The surface we are looking at belongs to a bacterial Knr4/Smi1-like domain-containing protein. It is made largely of glycine-rich loops, with a few strand and helix residues alongside, and it mixes hydrophobic and charged side chains.

Here is the target: MIDELKKKIASTKGVDFAPFGEGISDEWITKAEERLHFIFPETYKWWLKNYMGGEIYGEEIFSIYGLDFDRVVGGDVVYINELNREEGFSNSDQLVICEGEDGMFYFQKQESLTNELAVFRDGEYYASDFIKFLIKRIDG

And here is our starting design, a 67-residue minibinder: MTDEEAVEIVREGNPDFRNLEALGYDPETGKYEILAEAPDPDDDESYLTVLVRVTERGRISVRPINR

Modelled complex:
Amino acid sequence: MIDELKKKIASTKGVDFAPFGEGISDEWITKAEERLHFIFPETYKWWLKNYMGGEIYGEEIFSIYGLDFDRVVGGDVVYINELNREEGFSNSDQLVICEGEDGMFYFQKQESLTNELAVFRDGEYYASDFIKFLIKRIDG
Amino acid sequence: MTDEEAVEIVREGNPDFRNLEALGYDPETGKYEILAEAPDPDDDESYLTVLVRVTERGRISVRPINR
């Protein structure tokens, strides 16, 4: 799955991520998790650490900008999720990762023995994990 | 929107950014691109180079880049 994703990222013009291996640190991820009171799935952390963030066909997949969480705006995942929770568009059991034309995508906390969370779109199951979510967004 | 309007949106939302330089409108993404420097949260004396994109509706995205 990861090898399939890496090939699609490298071969798809509409995918605009940072070069492989140029992502955010574990320390930044821990800060974001603590700030949001949400443990990130391992595949999402893998993407943050290896691709930093970016867009698929102009739609941003929220990430950690590496800037002060109290000053950052835009598609920083902490900023977006704090804003959405304040406005009542999501809750603390959800981590919003994309707001596209076809809906709001998020991880939903669940009781599970795995390190992965399914991705939902506006309350409907969309993908089994973040890797499959990205592949599905790329494939359209 | 114009390059100047996009720069002002970024400046208003991010008053600590400096050296904002409009790179122009990218028709493939439908967004205005702006090069800027953002304060480094890990070092009070340094800045990170960032690429800022602004949609026609004023939505901002920011990505650190290496030079």

Every structure and every effect on binding here is a prediction model's presumably reasonable guess, and none is measured. Each step makes one binder mutation in the best design so far.

We begin with lysine in place of Arg63, on the binder's fourth strand. The starting design has no reliable placement on the target, so we cannot say what the arginine touches. The variant underperforms in silico. Its placement is just as uncertain, leaving no contacts to explain why.

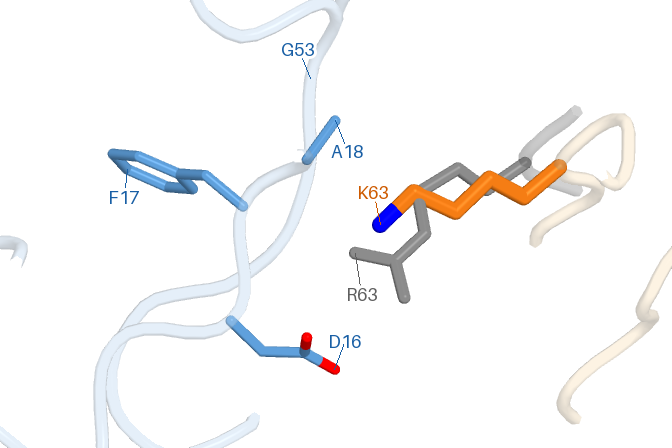
Lysine (orange) in place of Arg63 (gray), with target Asp16, Phe17, Ala18 and Gly53 in blue. Only one of the repeated predictions is pictured each time, with dashes for its possible hydrogen bonds; the description keeps to bonds found in a majority of the models.

Next comes tyrosine in place of Arg53, on the third strand, whose partners are likewise unknown. The mutation is expected to reduce affinity, and again no dependable pose offers a reason.

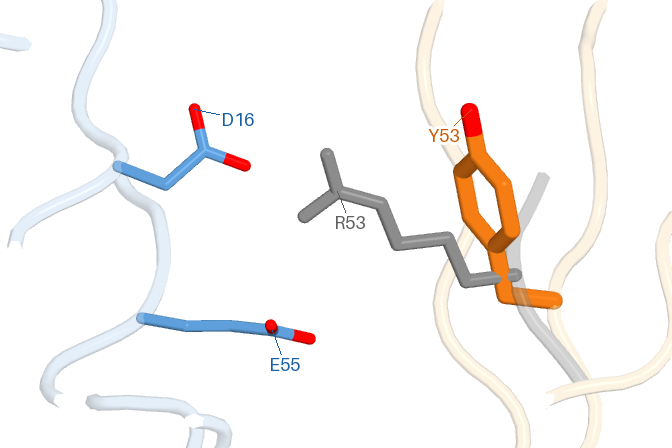
Tyrosine in place of Arg53, with target Asp16 and Glu55.

Now take alanine in place of Arg63, still with no contacts to go on. By the model, this variant is less likely to bind. Its position stays unresolved, and we keep the starting design.

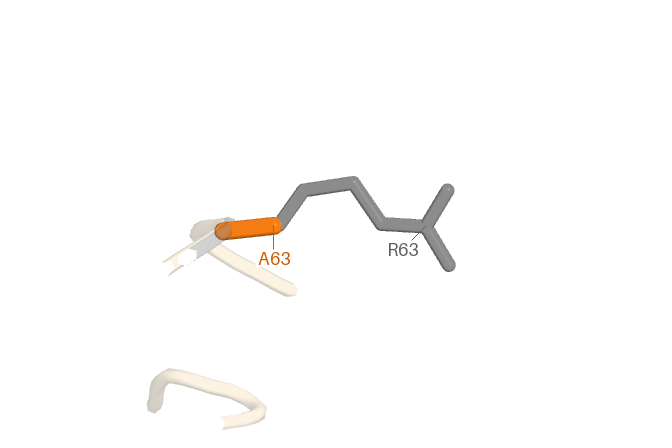
Alanine in place of Arg63, with the old binder laid onto the new pose and no target residue near enough to draw.

Next door, we try isoleucine in place of Pro64, which also has no assignable partner. The modelled interaction gets much stronger, and we carry Ile64 forward. The binder now has a defined pose, with the isoleucine against target Gly66. Proline lacks a backbone amide hydrogen and tends to disrupt strands, so isoleucine plausibly steadies the fourth strand while adding a packing surface.

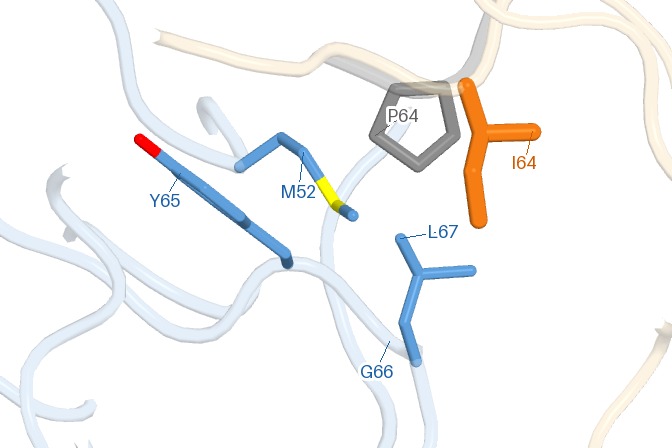
Isoleucine in place of Pro64, with target Met52, Tyr65, Gly66 and Leu67.

What about leucine in place of Ile64, the residue resting on target Gly66? This is expected to reduce affinity. Leucine leans on target Leu67 instead. The two side chains are isomers, so shape probably matters: isoleucine branches at the beta carbon, which suits a strand.

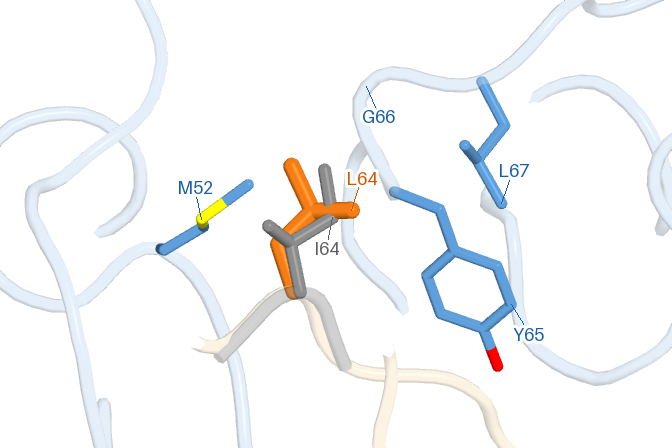
Leucine in place of Ile64, with target Met52, Tyr65, Gly66 and Leu67.

The next step puts serine in place of Arg63, which now forms a salt bridge with target Asp16 and a hydrogen bond to its backbone. The modelled interaction gets much weaker. Serine finds no lasting partner. Elsewhere, binder Pro41 loses target Leu67 and binder Arg53 loses its bridge to target Glu55, although the binder's own Asp16 meets target Arg71. Removing a positive charge here may unsettle the wider interface.

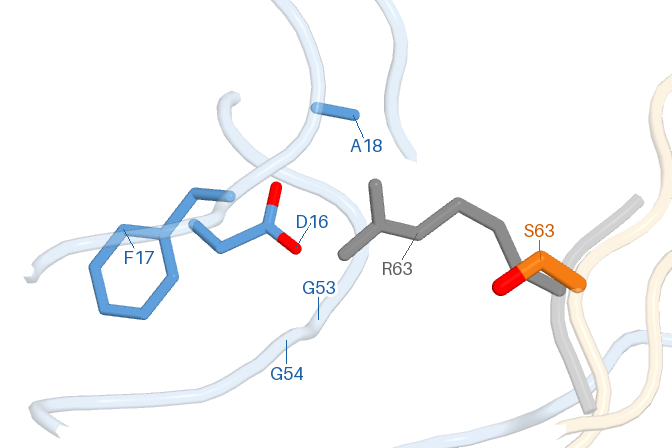
Serine in place of Arg63, with target Asp16, Phe17, Ala18, Gly53 and Gly54.

In a binder loop, we try isoleucine in place of Phe17, which just grazes target Leu67. The variant underperforms in silico. Isoleucine makes no persistent contact, perhaps because it lacks the ring's reach.

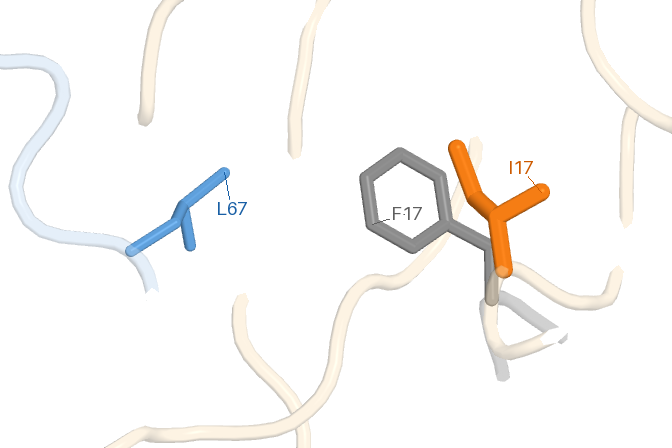
Isoleucine in place of binder Phe17, with target Leu67.

Nearby, methionine goes in place of Asn14, a loop residue in light contact with target Val73. This is expected to enhance affinity, and Met14 joins Ile64 in the best design so far. Methionine lies against target Val72 and Val73, and its flexible, nonpolar chain probably suits those valines better than a polar amide.

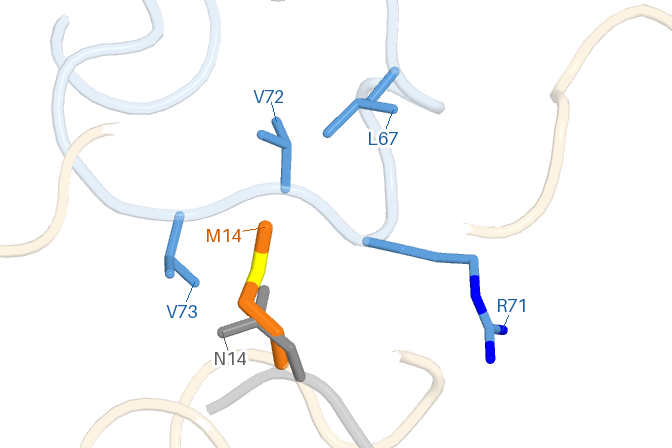
Methionine in place of Asn14, with target Leu67, Arg71, Val72 and Val73.

Back on the fourth strand, consider arginine in place of Ser61, which brushes target Glu60 and Tyr65. The model makes this variant far less likely to bind. Yet arginine bridges to target Asp16 and Glu55 and presses on target Gly54, Glu55 and Glu60, while binder Val62 gains target Leu67. These contacts do not explain the loss, though crowding is one possibility.

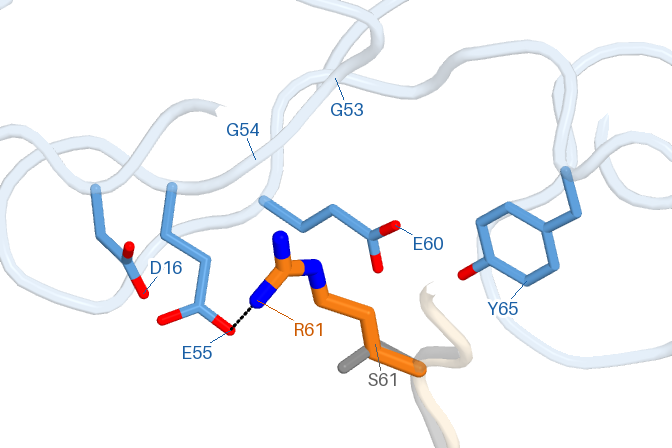
Arginine in place of Ser61, with target Asp16, Gly54, Glu55, Glu60 and Tyr65.

With Met14 present, we revisit serine in place of Arg63, which still holds target Asp16 by side chain and backbone. It underperforms badly in silico. The binder no longer has a trustworthy pose, again suggesting that this positive charge helps position it.

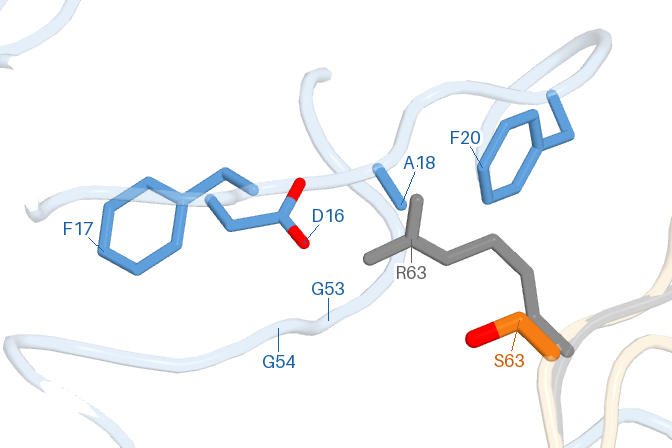
Serine in place of Arg63, with target Asp16, Phe17, Ala18 and Phe20 among the residues drawn.

Then we have asparagine in place of Pro41, a loop residue nestled against target Trp28 and Leu67. The modelled interaction weakens. Asparagine keeps only the tryptophan contact. Proline's rigid, nonpolar ring presumably fits this hydrophobic pair better.

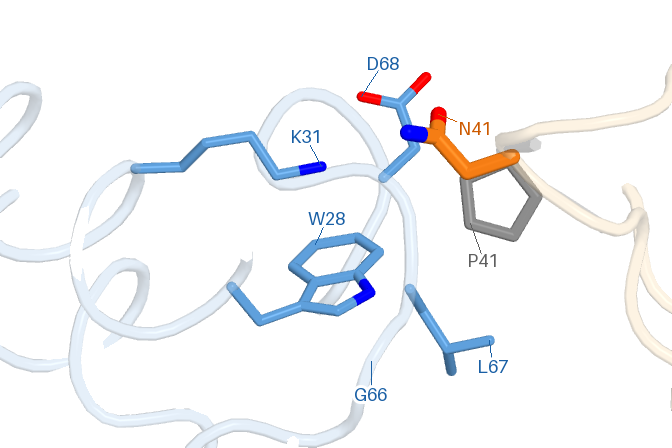
Asparagine in place of Pro41, with target Trp28, Lys31, Gly66, Leu67 and Asp68.

Another loop receives aspartate in place of Glu28, which has no regular partner on the target. Predicted affinity is about the same, and we keep glutamate. Aspartate has no partner either, so shortening the acid probably disturbs little.

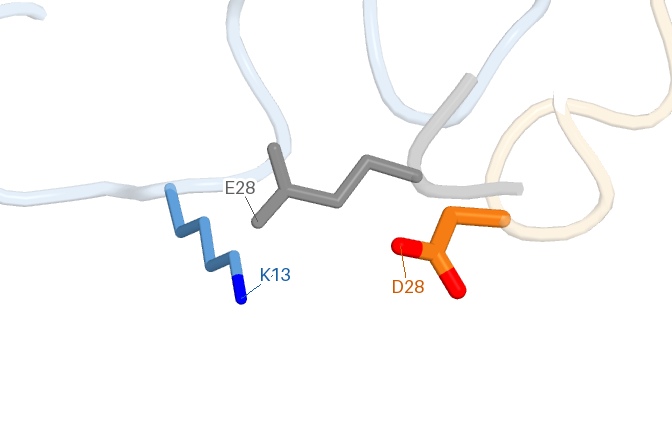
Aspartate in place of Glu28, with target Lys13.

Now for methionine in place of Ile64, at the contact with target Gly66. By the model, binding becomes less likely. Methionine keeps that contact and also reaches target Met52, but the extra reach may not repay the loss of a stiff, beta-branched residue.

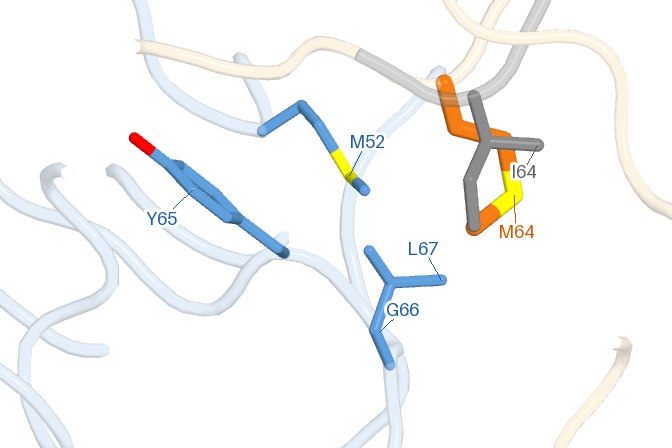
Methionine in place of Ile64, with target Met52, Tyr65, Gly66 and Leu67.

On the third strand, we put valine in place of Leu48, which skims target Leu67. The modelled interaction is essentially unchanged, so leucine stays. Valine skims the same residue, suggesting that either hydrophobic side chain serves. A salt bridge appears between binder Glu28 and target Lys13, with no evident net benefit.

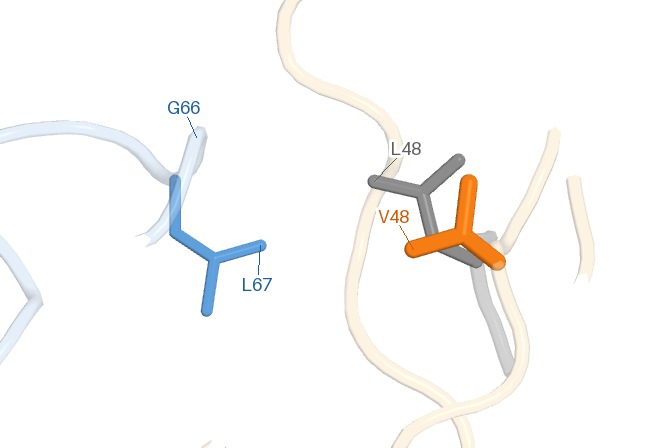
Valine in place of Leu48, with target Gly66 and Leu67.

At that same glancing contact with target Leu67, we try glutamine in place of Leu48. Affinity is expected to fall. Glutamine lightly meets target Gly66 and Leu67, and binder Val62 picks up that leucine too. A polar amide may be a poorer neighbor for it than either nonpolar residue.

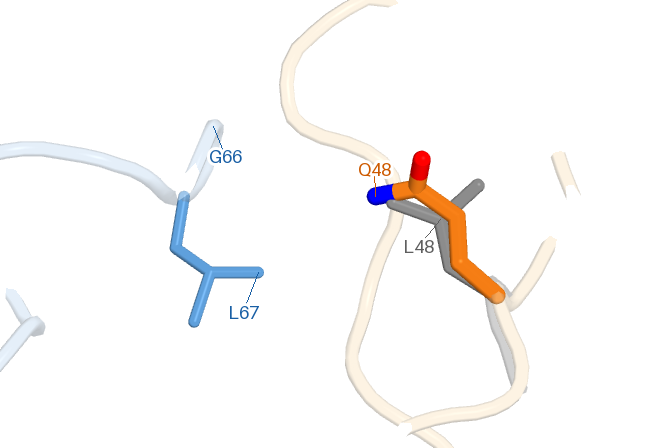
Glutamine in place of Leu48, with target Gly66 and Leu67.

The following step is tryptophan in place of Val62, which sits on the fourth strand against target Tyr65. The variant is much less likely to bind, by the model. No reliable pose remains, so we can only infer that the large indole ring does not fit.

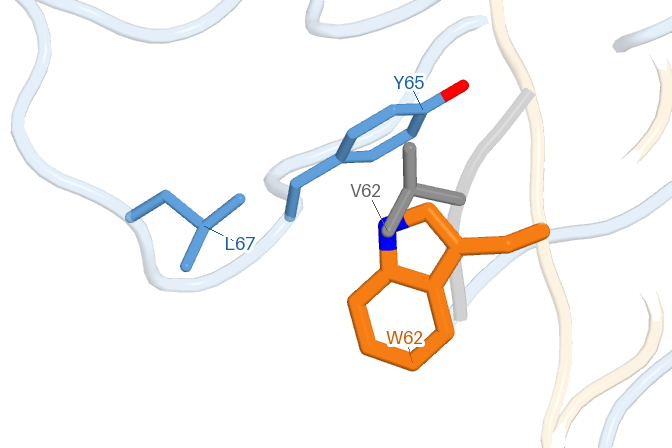
Tryptophan in place of Val62, with target Tyr65 and Leu67.

Along the same strand comes glutamine in place of Ile60, which makes faint contact with target Glu60, Tyr65, Val73, Gly74 and Gly75. It outperforms the best design so far in silico, and we carry it forward. Glutamine has the same faint contacts, while target Leu67 trades binder Phe17 for binder Ile64. The contacts give no clear reason, though an amide may suit this partly polar spot.

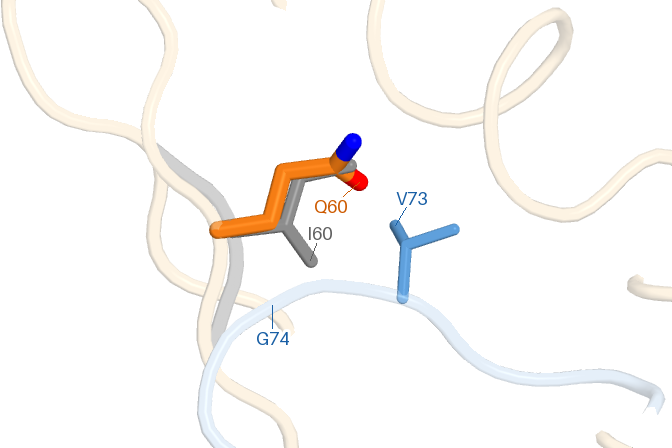
Glutamine in place of Ile60, with target Val73 and Gly74.

On this background we return to lysine in place of Arg63, the residue salt-bridged and hydrogen-bonded to target Asp16. Expected affinity hardly moves, and arginine stays. Lysine holds no steady contact, while binder Phe17 settles against target Val72. Set beside serine, this suggests that positive charge may matter more than arginine's particular bonds, although lysine did underperform in the starting design.

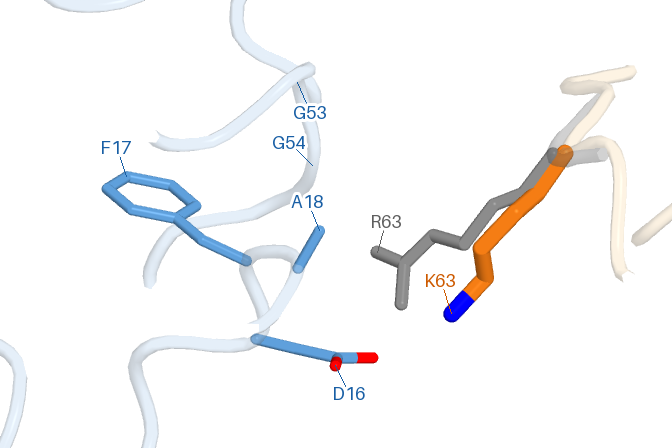
Lysine in place of Arg63, with target Asp16, Phe17, Ala18, Gly53 and Gly54.

We turn to glutamine in place of Ile64, which now lies against target Gly66 and Leu67. The modelled interaction gets weaker. Glutamine hydrogen-bonds to the backbone of target Tyr65 and Gly66, and binder Phe17 regains target Leu67. Those bonds apparently cannot make up for isoleucine's packing and strand preference.

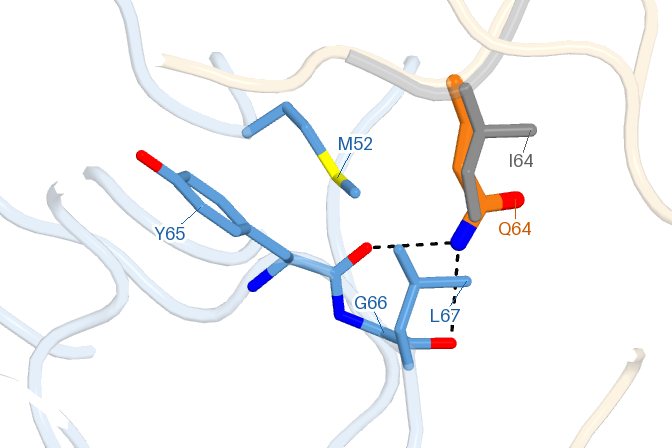
Glutamine in place of Ile64, with target Met52, Tyr65, Gly66 and Leu67.

The best design overall therefore carries Met14, Gln60 and Ile64. By the model it is far more likely to bind than the start, and its interface is predicted with confidence.

Here is its sequence: MTDEEAVEIVREGMPDFRNLEALGYDPETGKYEILAEAPDPDDDESYLTVLVRVTERGRQSVRIINR

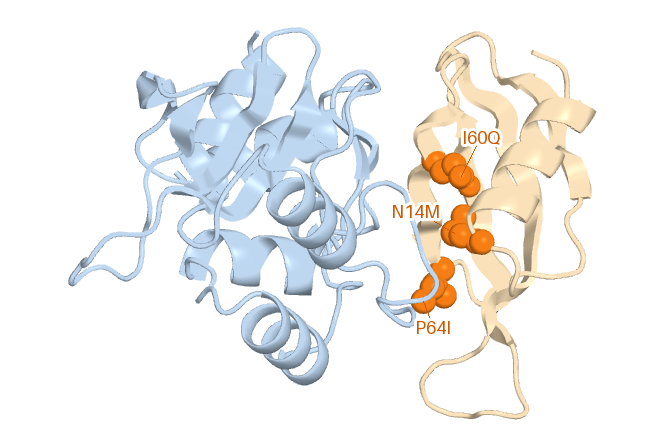
The whole final complex, with the target pale blue, the binder pale orange and the side chains that differ from the start as orange spheres.

So what does this target want? The predictions favor nonpolar packing along its loop from Tyr65 to Val73. Beta-branched Ile64 covers target Gly66 and Leu67, compact Val62 meets target Tyr65, and Met14 reaches target Val72 and Val73. Binder Ala38 and Pro41 also rest on target Leu67, with the proline extending to target Trp28.

Around that patch, the favored design matches charges. Binder Arg63 pairs with target Asp16, Arg53 with target Asp16 and Glu55, Lys31 with target Glu55, and Arg59 with target Glu99, while binder Asp16 pairs with target Arg71. Of these, only position 63 is probed in a defined pose, and it appears to need a long, positive side chain.

On the binder, the predictions also favor glutamine over isoleucine at 60, phenylalanine over isoleucine at 17, and a nonpolar residue at 48. They argue against proline or side chains without beta branching at 64, small neutral residues at 63, asparagine at 41, and bulky replacements at 61 or 62, even when a replacement adds contacts.